# Mutational analysis of a nanobody designed against a DUF2489 domain-containing protein

The target is a DUF2489 domain-containing protein from Pseudomonadota, and the sequence used may represent a single domain. The modelled binding site is largely helical, with acidic and polar side chains set among hydrophobic patches.

Target sequence: MISDWTALTALVVSFIAYLEAKKMNKTGEAVQALCSVIDASEKTQTYLQRRAEGAGRDRETEYELAQEWSRAAFIISRINKDLSVRLDQKSQFWRNPETWDAGKGKKVDISLESVKQDAKRLMDSYA

The binder is a 113-residue nanobody (VHH) with this starting sequence: QVQLQESGGGLVQAGGSLRLSCAASGNILSNYTMGWYRQAPGKEREFVAAITRRSGTAYADSVKGRFTISRDNAKNTVYLQMNSLKPEDTAVYYCASIALQYWGQGTQVTVSS

Backbone model:
């Protein structure tokens, strides 16, 4: 359900404050990575909410989502290669959703649970 | 080219209040997580607060309860309301788009005892 996105945001922003308080973010890389996932996630949530409310498909917005997930994947590639691949798959989905729906690749999970798992794995990298 | 401009800094007595503003060109503030950082002389830059597109907020322990970050998307502006100011809050305050790493030039806040 879309309402759970607020809980995810609260969890990630609380972890950002924790990293800063413990001085575990000396290069800025950890907070930058977490913010990149939040930015992509919140844009995805906004689009999915509008679609659920009856708005038509918007290819320009979907390309922007692809760009944001690609940015997150790039930032994270130096930290966690497996997570970077998962985020890049979300980017590829938004670039061509019909191709993925036609069974050409692995099913890409853009659900809240998938994003929560990705955020938790990123946070665990710094724990 | 994105520009972030801070304003609202100045000299204030301990216990006083200031409100900092951060304005940006384009859609940076409405689409991305924004933060405030500060740097005192001889110290490393430290995190103060962050606000996400959907208004999730985080604060450093040293400012929690005294500072409030907010945004006004219509004005494309992020604010930092600073209450109960202490001399240790004296620093240059920077606004940033955290994931994109765009930074403003900073605004000086000086809290006299």
């Amino acid at each position: 359900m879309i309402s759970d996105w607020t809980a995810l945001t609260a969890l990630v922003v609380s972890f950002i404050a924790y990293l800063e308080a413990k001085k575990m973010n000396k290069t800025g890389e950890a907070v930058q990575a977490l913010c990149s996932v939040i930015d992509a996630s919140e844009k995805t949530q906004t689009y999915l909410q509008r679609r659920a409310e009856g708005a038509g498909r918007d290819r320009e917005t979907e390309y922007e989502l692809a760009q944001e997930w690609s940015r997150a994947a790039f930032i994270i590639s130096r930290i966690n290669k497996d997570l970077s691949v998962r985020l890049d798959q979300k980017s590829q989905f938004w670039r061509n959703p019909e191709t993925w729906d036609a069974g050409k690749g692995k099913k890409v999970d853009i659900s809240l649970e998938s994003v929560k798992q990705d955020a938790k794995r990123l946070m665990d990298s710094y724990a | 080219q994105v520009q972030l401009q801070e304003s609202g800094g100045g000299l204030v007595q301990a216990g006083g209040s200031l409100r900092l503003s951060c304005a940006a060109s384009g859609n940076i503030l409405s689409n991305y997580t924004m933060g405030w950082y500060r740097q005192a002389p001889g110290k490393e830059r430290e995190f103060v607060a962050a606000i996400t597109r959907r208004s999730g907020t985080a604060y450093a322990d040293s400012v929690k309860g005294r500072f409030t970050i907010s945004r006004d998307n219509a004005k494309n502006t992020v604010y930092l309301q600073m209450n109960s100011l202490k001399p240790e809050d004296t620093a240059v305050y920077y606004c940033a788009s955290i994931a994109l790493q765009y930074w403003g030039q900073g605004t000086q806040v000086t809290v006299s005892s």

Numbering is sequential along each chain and follows no antibody scheme. All structures and binding effects described here are computed and would need experimental confirmation. Every mutation is in the binder, and each mutant is built on and compared with the current lead, initially the starting design.

## 1. Arg54His

Arg54, in CDR2, lies against target Glu42 and Gln45. It hydrogen-bonds to Glu42 through its backbone and to Gln45, Thr46 and Gln49 through its side chain. Adding Arg54His to the binder is expected to make binding much weaker. No reliable bound structure emerges, but histidine may be too short to reach the same polar partners.

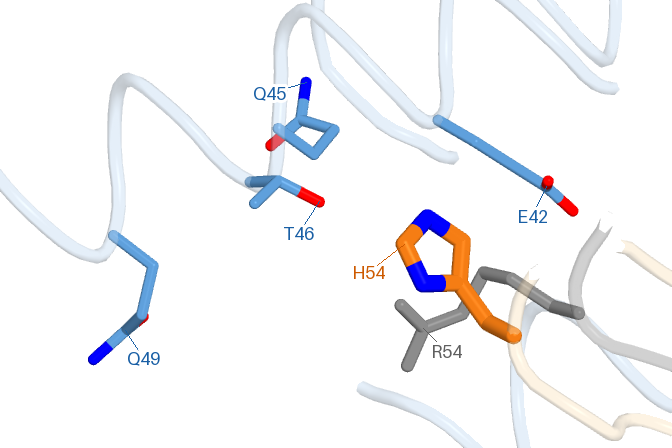
Arg54His, with the old side chain in gray, the new one in orange, and target Glu42, Gln45, Thr46 and Gln49 in blue. The close-ups each come from a single predicted structure, whose polar contacts are dashed; the discussion ignores those that don't recur across predictions.

## 2. Arg54Val and Tyr59Trp

This mutant replaces the same arginine along with Tyr59, which only grazes target Ala17. Grafting Arg54Val and Tyr59Trp onto the current lead greatly loosens its predicted grip. Val54 rests against target Glu42 without any of arginine's hydrogen bonds, while binder Thr52 shifts its packing from target Ile38 to Glu42. Trp59 stays peripheral, so the lost bonds are the likelier cause, although this mutant does not separate the two changes.

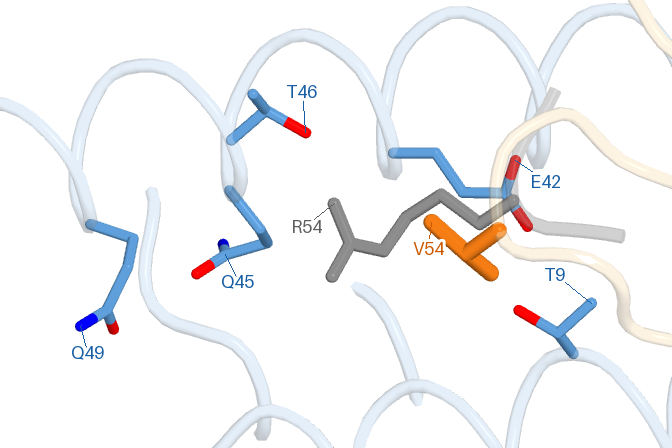
Arg54Val with target Glu42, Gln45, Thr46 and Gln49.

## 3. Ile98Leu and Ala99Ser

In CDR3, Ile98 contacts target Val31 and Cys35, while Ala99 sits against target Cys35 and Ser36 and makes a backbone hydrogen bond to Gln32. Together, Ile98Leu and Ala99Ser improve predicted binding, and this mutant becomes the current lead.

Both positions keep their contacts. Ser99 adds hydrogen bonds to target Asp39 and Arg71, and binder Tyr37 now packs against target Glu20. A small hydroxyl-bearing residue plausibly suits these charged neighbors, though neither mutation is tested alone.

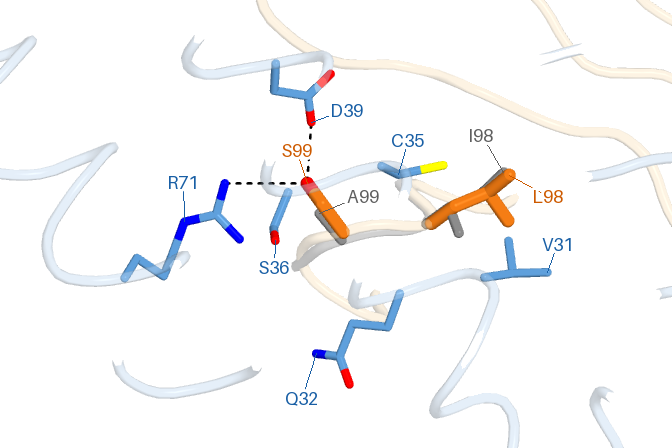
Ile98Leu and Ala99Ser with target Val31, Gln32, Cys35, Ser36, Asp39 and Arg71.

## 4. Arg53Lys and Gly56Ile

In CDR2, Arg53 meets target Glu42 through packing and a backbone hydrogen bond, and Gly56 scarcely reaches target Thr9 and Val13. The computed effect of Arg53Lys with Gly56Ile on binding is favorable, and both are carried forward.

Lys53 preserves the Glu42 contacts, and Ile56 settles onto target Thr6, Thr9 and Ala10. Elsewhere, binder Tyr32 engages target Lys43, while binder Arg54 loses its bonds to target Thr46 and Gln49. Covering helix surface that glycine leaves bare may explain the gain, but the result belongs to the pair.

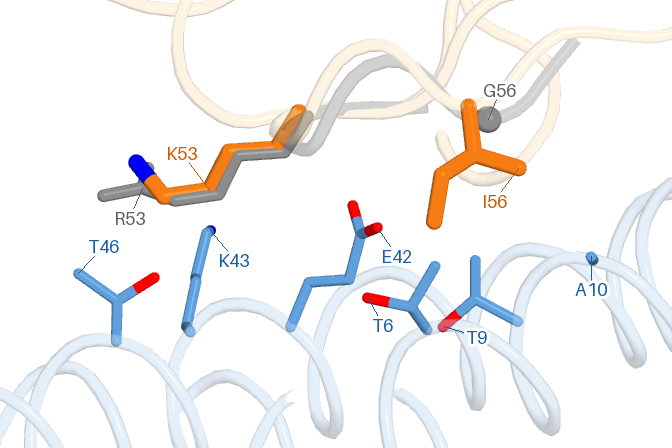
Arg53Lys and Gly56Ile with target Thr6, Thr9, Ala10 and Glu42.

## 5. Arg54His

In the current lead, Arg54 still packs against and hydrogen-bonds to target Glu42 and Gln45. On this background, Arg54His is predicted to be strongly affinity-lowering. The binder cannot be placed with confidence, which suggests that histidine alone is a poor substitute even when arginine makes fewer bonds.

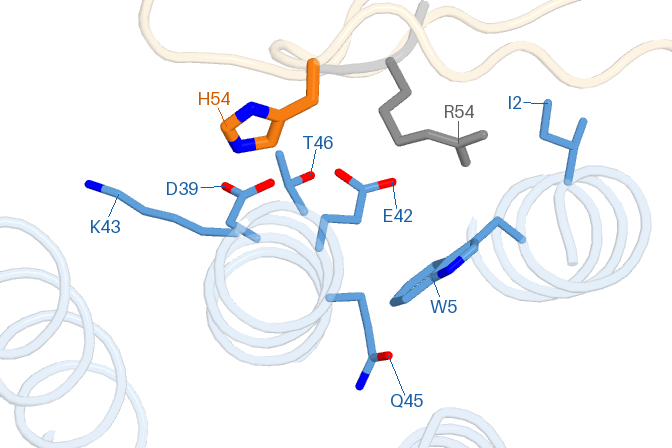
Arg54His with target residues including Glu42, Gln45 and Thr46.

## 6. Arg54His and Ser55Gly

The same arginine, in contact with target Glu42 and Gln45, is now replaced together with Ser55, which has no persistent target contact. What Arg54His and Ser55Gly do to predicted binding is leave it about as it is, so the current lead stands.

His54 packs against target Glu42 and Gln45 and hydrogen-bonds to Glu42 and Thr46. Comparison with mutant 5 shows that Ser55Gly offsets the histidine penalty. Because Gly55 makes no steady contact either, it probably acts by letting the loop flex to position the ring.

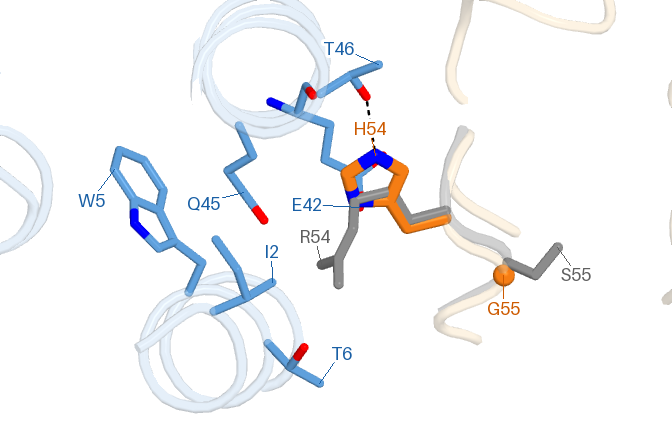
Arg54His and Ser55Gly with target residues including Glu42, Gln45 and Thr46.

## 7. Thr33Asp and Ser99Tyr

Thr33, in CDR1, and Ser99 both touch target Cys35 and hydrogen-bond to Asp39, with Ser99 also contacting target Gln32 and Ser36. Adding Thr33Asp and Ser99Tyr is expected to make binding far weaker. No dependable complex is obtained. Aspartate could repel target Asp39 and tyrosine could crowd the helix, and either or both may be responsible.

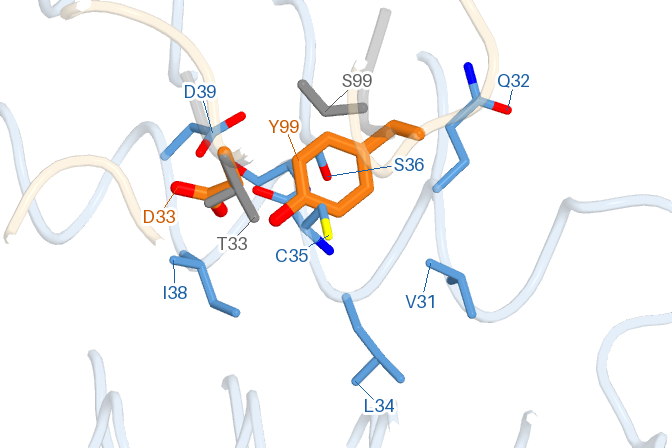
Thr33Asp and Ser99Tyr laid onto the earlier design's pose, with target Gln32, Cys35, Ser36 and Asp39.

## 8. Ser99Met

Ser99 lies against target Cys35 and Ser36, bonding to Gln32 through its backbone and to Asp39 through its hydroxyl. Grafting Ser99Met onto the current lead loosens its modelled grip. Met99 keeps the backbone bond and packing and reaches target Arg71, but forfeits the Asp39 bond. Binder Tyr32 also loses its contacts with target Lys43 and its packing against Glu68. The added nonpolar bulk apparently does not repay these losses.

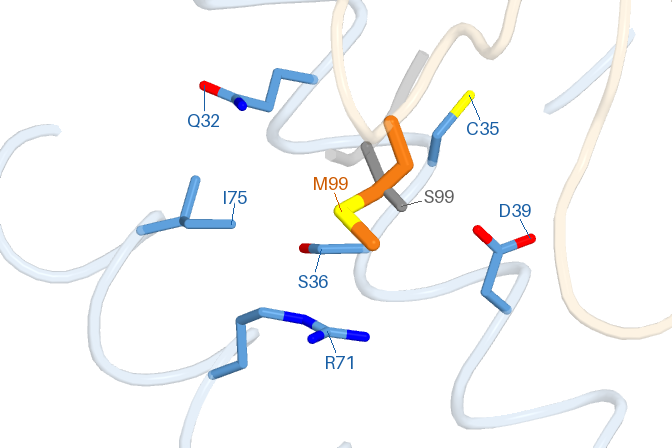
Ser99Met with target Gln32, Cys35, Ser36, Asp39 and Arg71.

## 9. Tyr32Gly

Tyr32, in CDR1, rests against target Asp39, Lys43 and Glu68 and hydrogen-bonds to the latter two. Tyr32Gly improves predicted binding and joins the current lead.

Gly32 only brushes target Asp39. Binder Arg45 gains a backbone hydrogen bond to target Lys23, Thr52 reaches target Val13, and Arg54 regains its bond to target Thr46, while Leu98 and Ser99 lose some packing. Local contacts do not explain the gain. Removing the ring may let the whole nanobody seat differently.

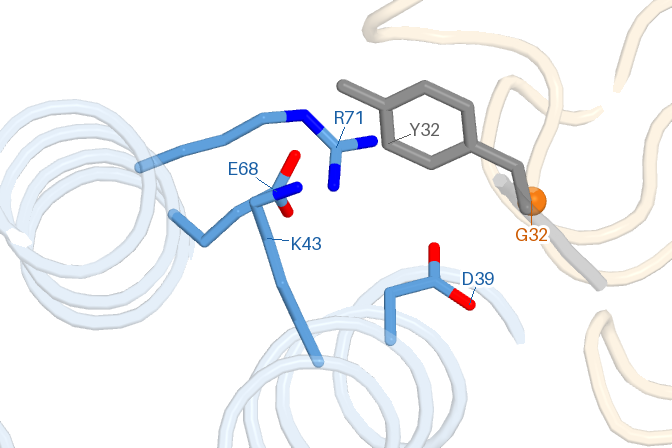
Tyr32Gly with target Asp39, Lys43, Glu68 and Arg71.

## 10. Thr52Leu

Thr52, in CDR2, nestles among target Thr9, Val13, Ile38 and Glu42 and hydrogen-bonds to that glutamate. The computed effect of Thr52Leu on binding is severely detrimental. No trustworthy bound arrangement is found. Leucine lacks the hydroxyl and is probably too large for this space.

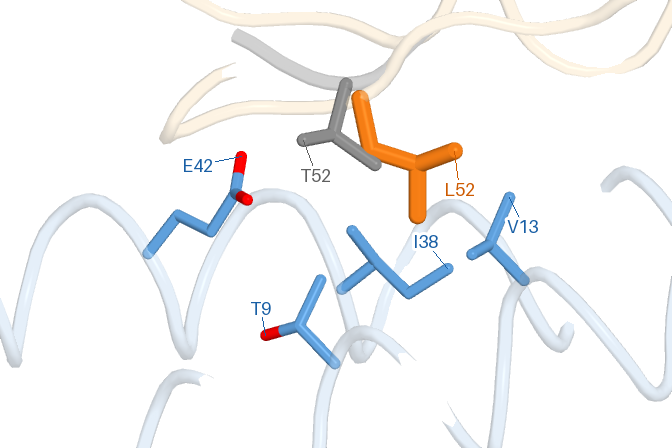
Thr52Leu laid onto the earlier design's pose, with target Thr9, Val13, Ile38 and Glu42.

## 11. Thr33Asn

Thr33 touches target Cys35 and bonds to Asp39 through both backbone and side chain. The Thr33Asn mutant is predicted to be strongly affinity-lowering. Asn33 keeps a side-chain bond to Asp39 but loses the other two interactions. Binder Ser99 also loses its bond to target Asp39, and Thr52 its packing against target Glu42. Polarity alone seems insufficient here, and threonine's compact, branched shape may organize the surrounding contacts.

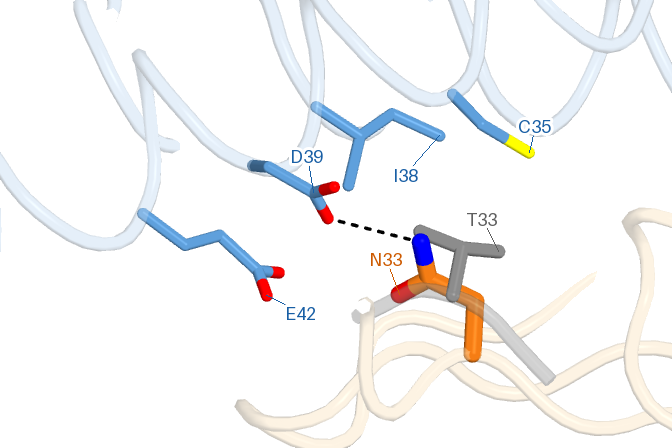
Thr33Asn with target Cys35, Ile38, Asp39 and Glu42.

## 12. Tyr59Trp

Tyr59 makes only glancing contact with target Ala17. Tyr59Trp leaves predicted binding essentially as it is and is not retained. Trp59 is equally peripheral, so the larger ring seems to have little to engage. This points to Arg54Val as the damaging change in mutant 2, although the backgrounds differ.

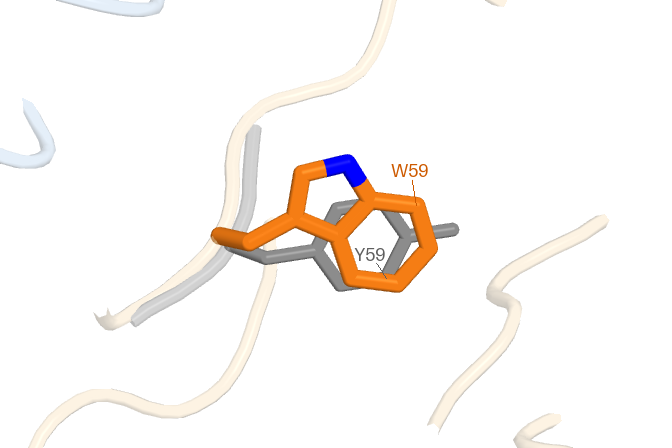
Tyr59Trp, with no target residue close enough to be drawn.

## 13. Thr33Tyr

This mutant places an aromatic residue where Thr33 meets target Cys35 and Asp39. Adding Thr33Tyr is expected to make binding much weaker. The modelled complex is too uncertain to assign contacts. Tyrosine retains a hydroxyl, but its ring probably crowds the helix and carries that group past target Asp39.

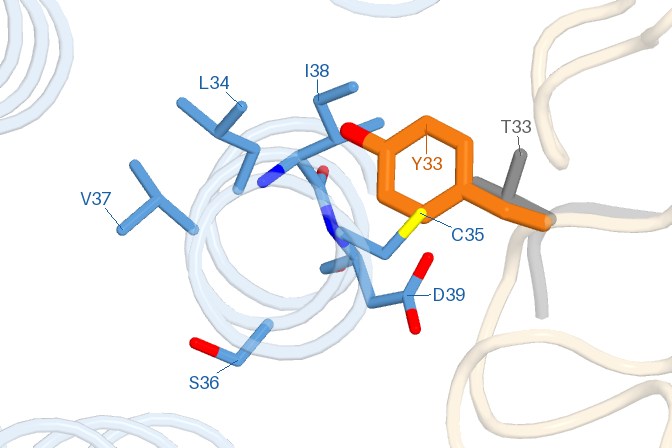
Thr33Tyr laid onto the earlier design's pose, with target Cys35, Ser36, Ile38 and Asp39.

## 14. Ser99Pro

In the current lead, Ser99 makes backbone hydrogen bonds to target Gln32 and Arg71 and a side-chain bond to Asp39. Grafting on Ser99Pro greatly loosens the predicted grip. No convincing bound structure results. Proline has neither a backbone NH nor a hydroxyl and restricts loop geometry, any of which could disrupt this network.

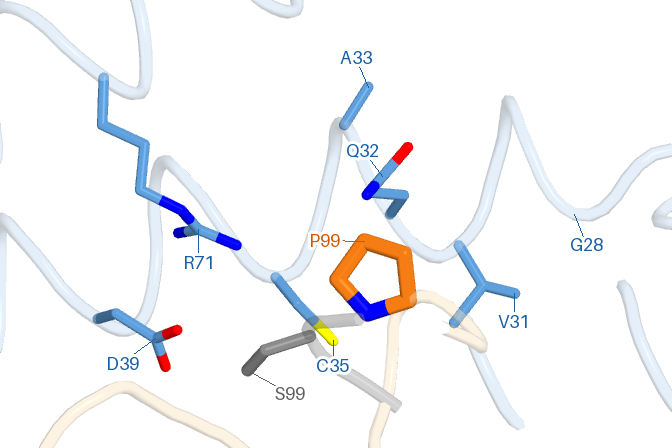
Ser99Pro laid onto the earlier design's pose, with target Gln32, Cys35, Asp39 and Arg71.

## 15. Leu29Asn and Thr52Asn

Leu29, in CDR1, has no lasting target contact, whereas Thr52 touches target Thr9, Val13, Ile38 and Glu42. Leu29Asn with Thr52Asn sharply weakens predicted binding. The binder's placement is unresolved. Asn52 may fit the partly hydrophobic site poorly, or losing Leu29 may unsettle CDR1, and the two effects cannot be separated.

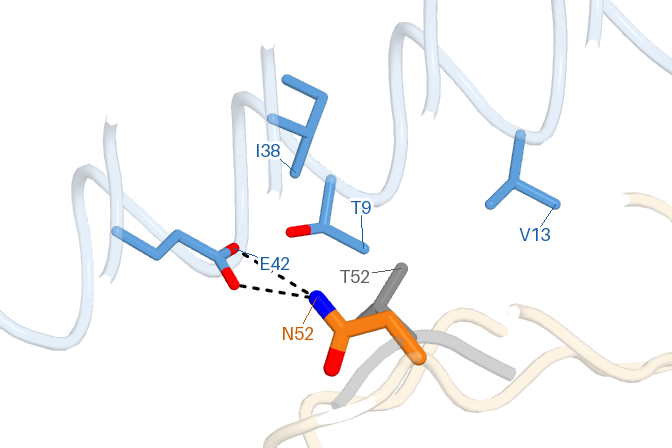
Thr52Asn with target Thr9, Val13, Ile38 and Glu42.

## 16. Ala50Trp

Ala50, in CDR2, lightly touches target Val13. The computed effect of Ala50Trp on binding is strongly detrimental. Trp50 contacts target Val13, Ile16 and Cys35, and CDR3 gains packing against target Cys35 and Arg71. However, binder Thr52 loses target Val13, and Gln101 loses target Asn25 and Gly28. The bulky indole may act as a wedge, making new contacts at the expense of overall fit.

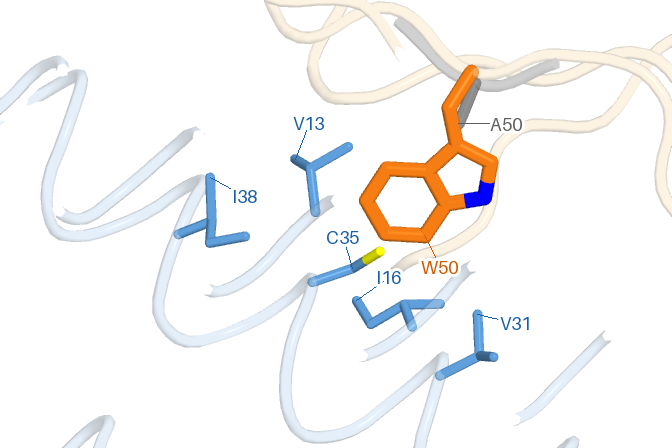
Ala50Trp with target Val13, Ile16, Val31, Cys35 and Ile38.

## Final design and target preferences

The best design is mutant 9, which carries Tyr32Gly, Arg53Lys, Gly56Ile, Ile98Leu and Ala99Ser. It is predicted to bind far better than the starting design, with a confidently modelled interface.

Final sequence: QVQLQESGGGLVQAGGSLRLSCAASGNILSNGTMGWYRQAPGKEREFVAAITKRSITAYADSVKGRFTISRDNAKNTVYLQMNSLKPEDTAVYYCASLSLQYWGQGTQVTVSS

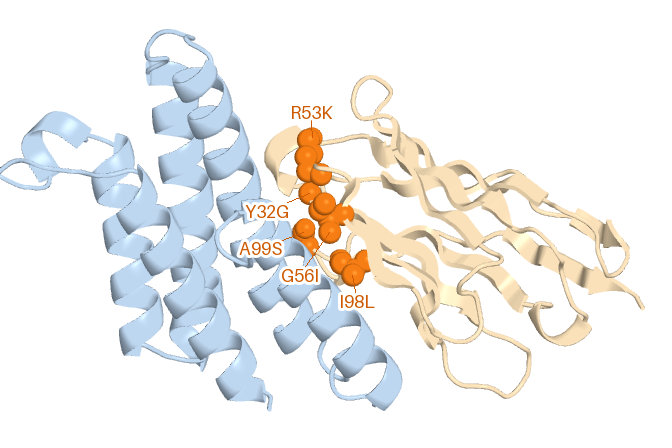
The whole final complex, with the target in pale blue, the binder in pale orange, and side chains that differ from the start as orange spheres.

The predictions favor small hydroxyl-bearing side chains facing the target's central acidic residues: binder Thr33 and Ser99 at target Asp39, and binder Thr52 at target Glu42. They also favor arginine at binder position 54, long enough to reach target Gln45, Thr46 and Gln49, while the backbone at positions 53 and 54 bonds to Glu42. Histidine serves at position 54 only when accompanied by Gly55.

Around this polar core, the favored design uses aliphatic side chains, with binder Ile56 on target Thr6, Thr9 and Ala10, Ala58 on target Val13, and Leu98 on target Val31. Framework Tyr37 and Phe47 meet target Glu20, the Arg45 backbone bonds to target Lys23, and CDR3 Gln101 bonds to target Asn25. Glycine is preferred over tyrosine at binder position 32, and position 59 accepts tyrosine or tryptophan.

The predictions disfavor bulky residues at binder positions 33, 50 and 99, proline at 99, loss of the threonine at 33 or 52, and shortening Arg54 without a compensating change in its loop.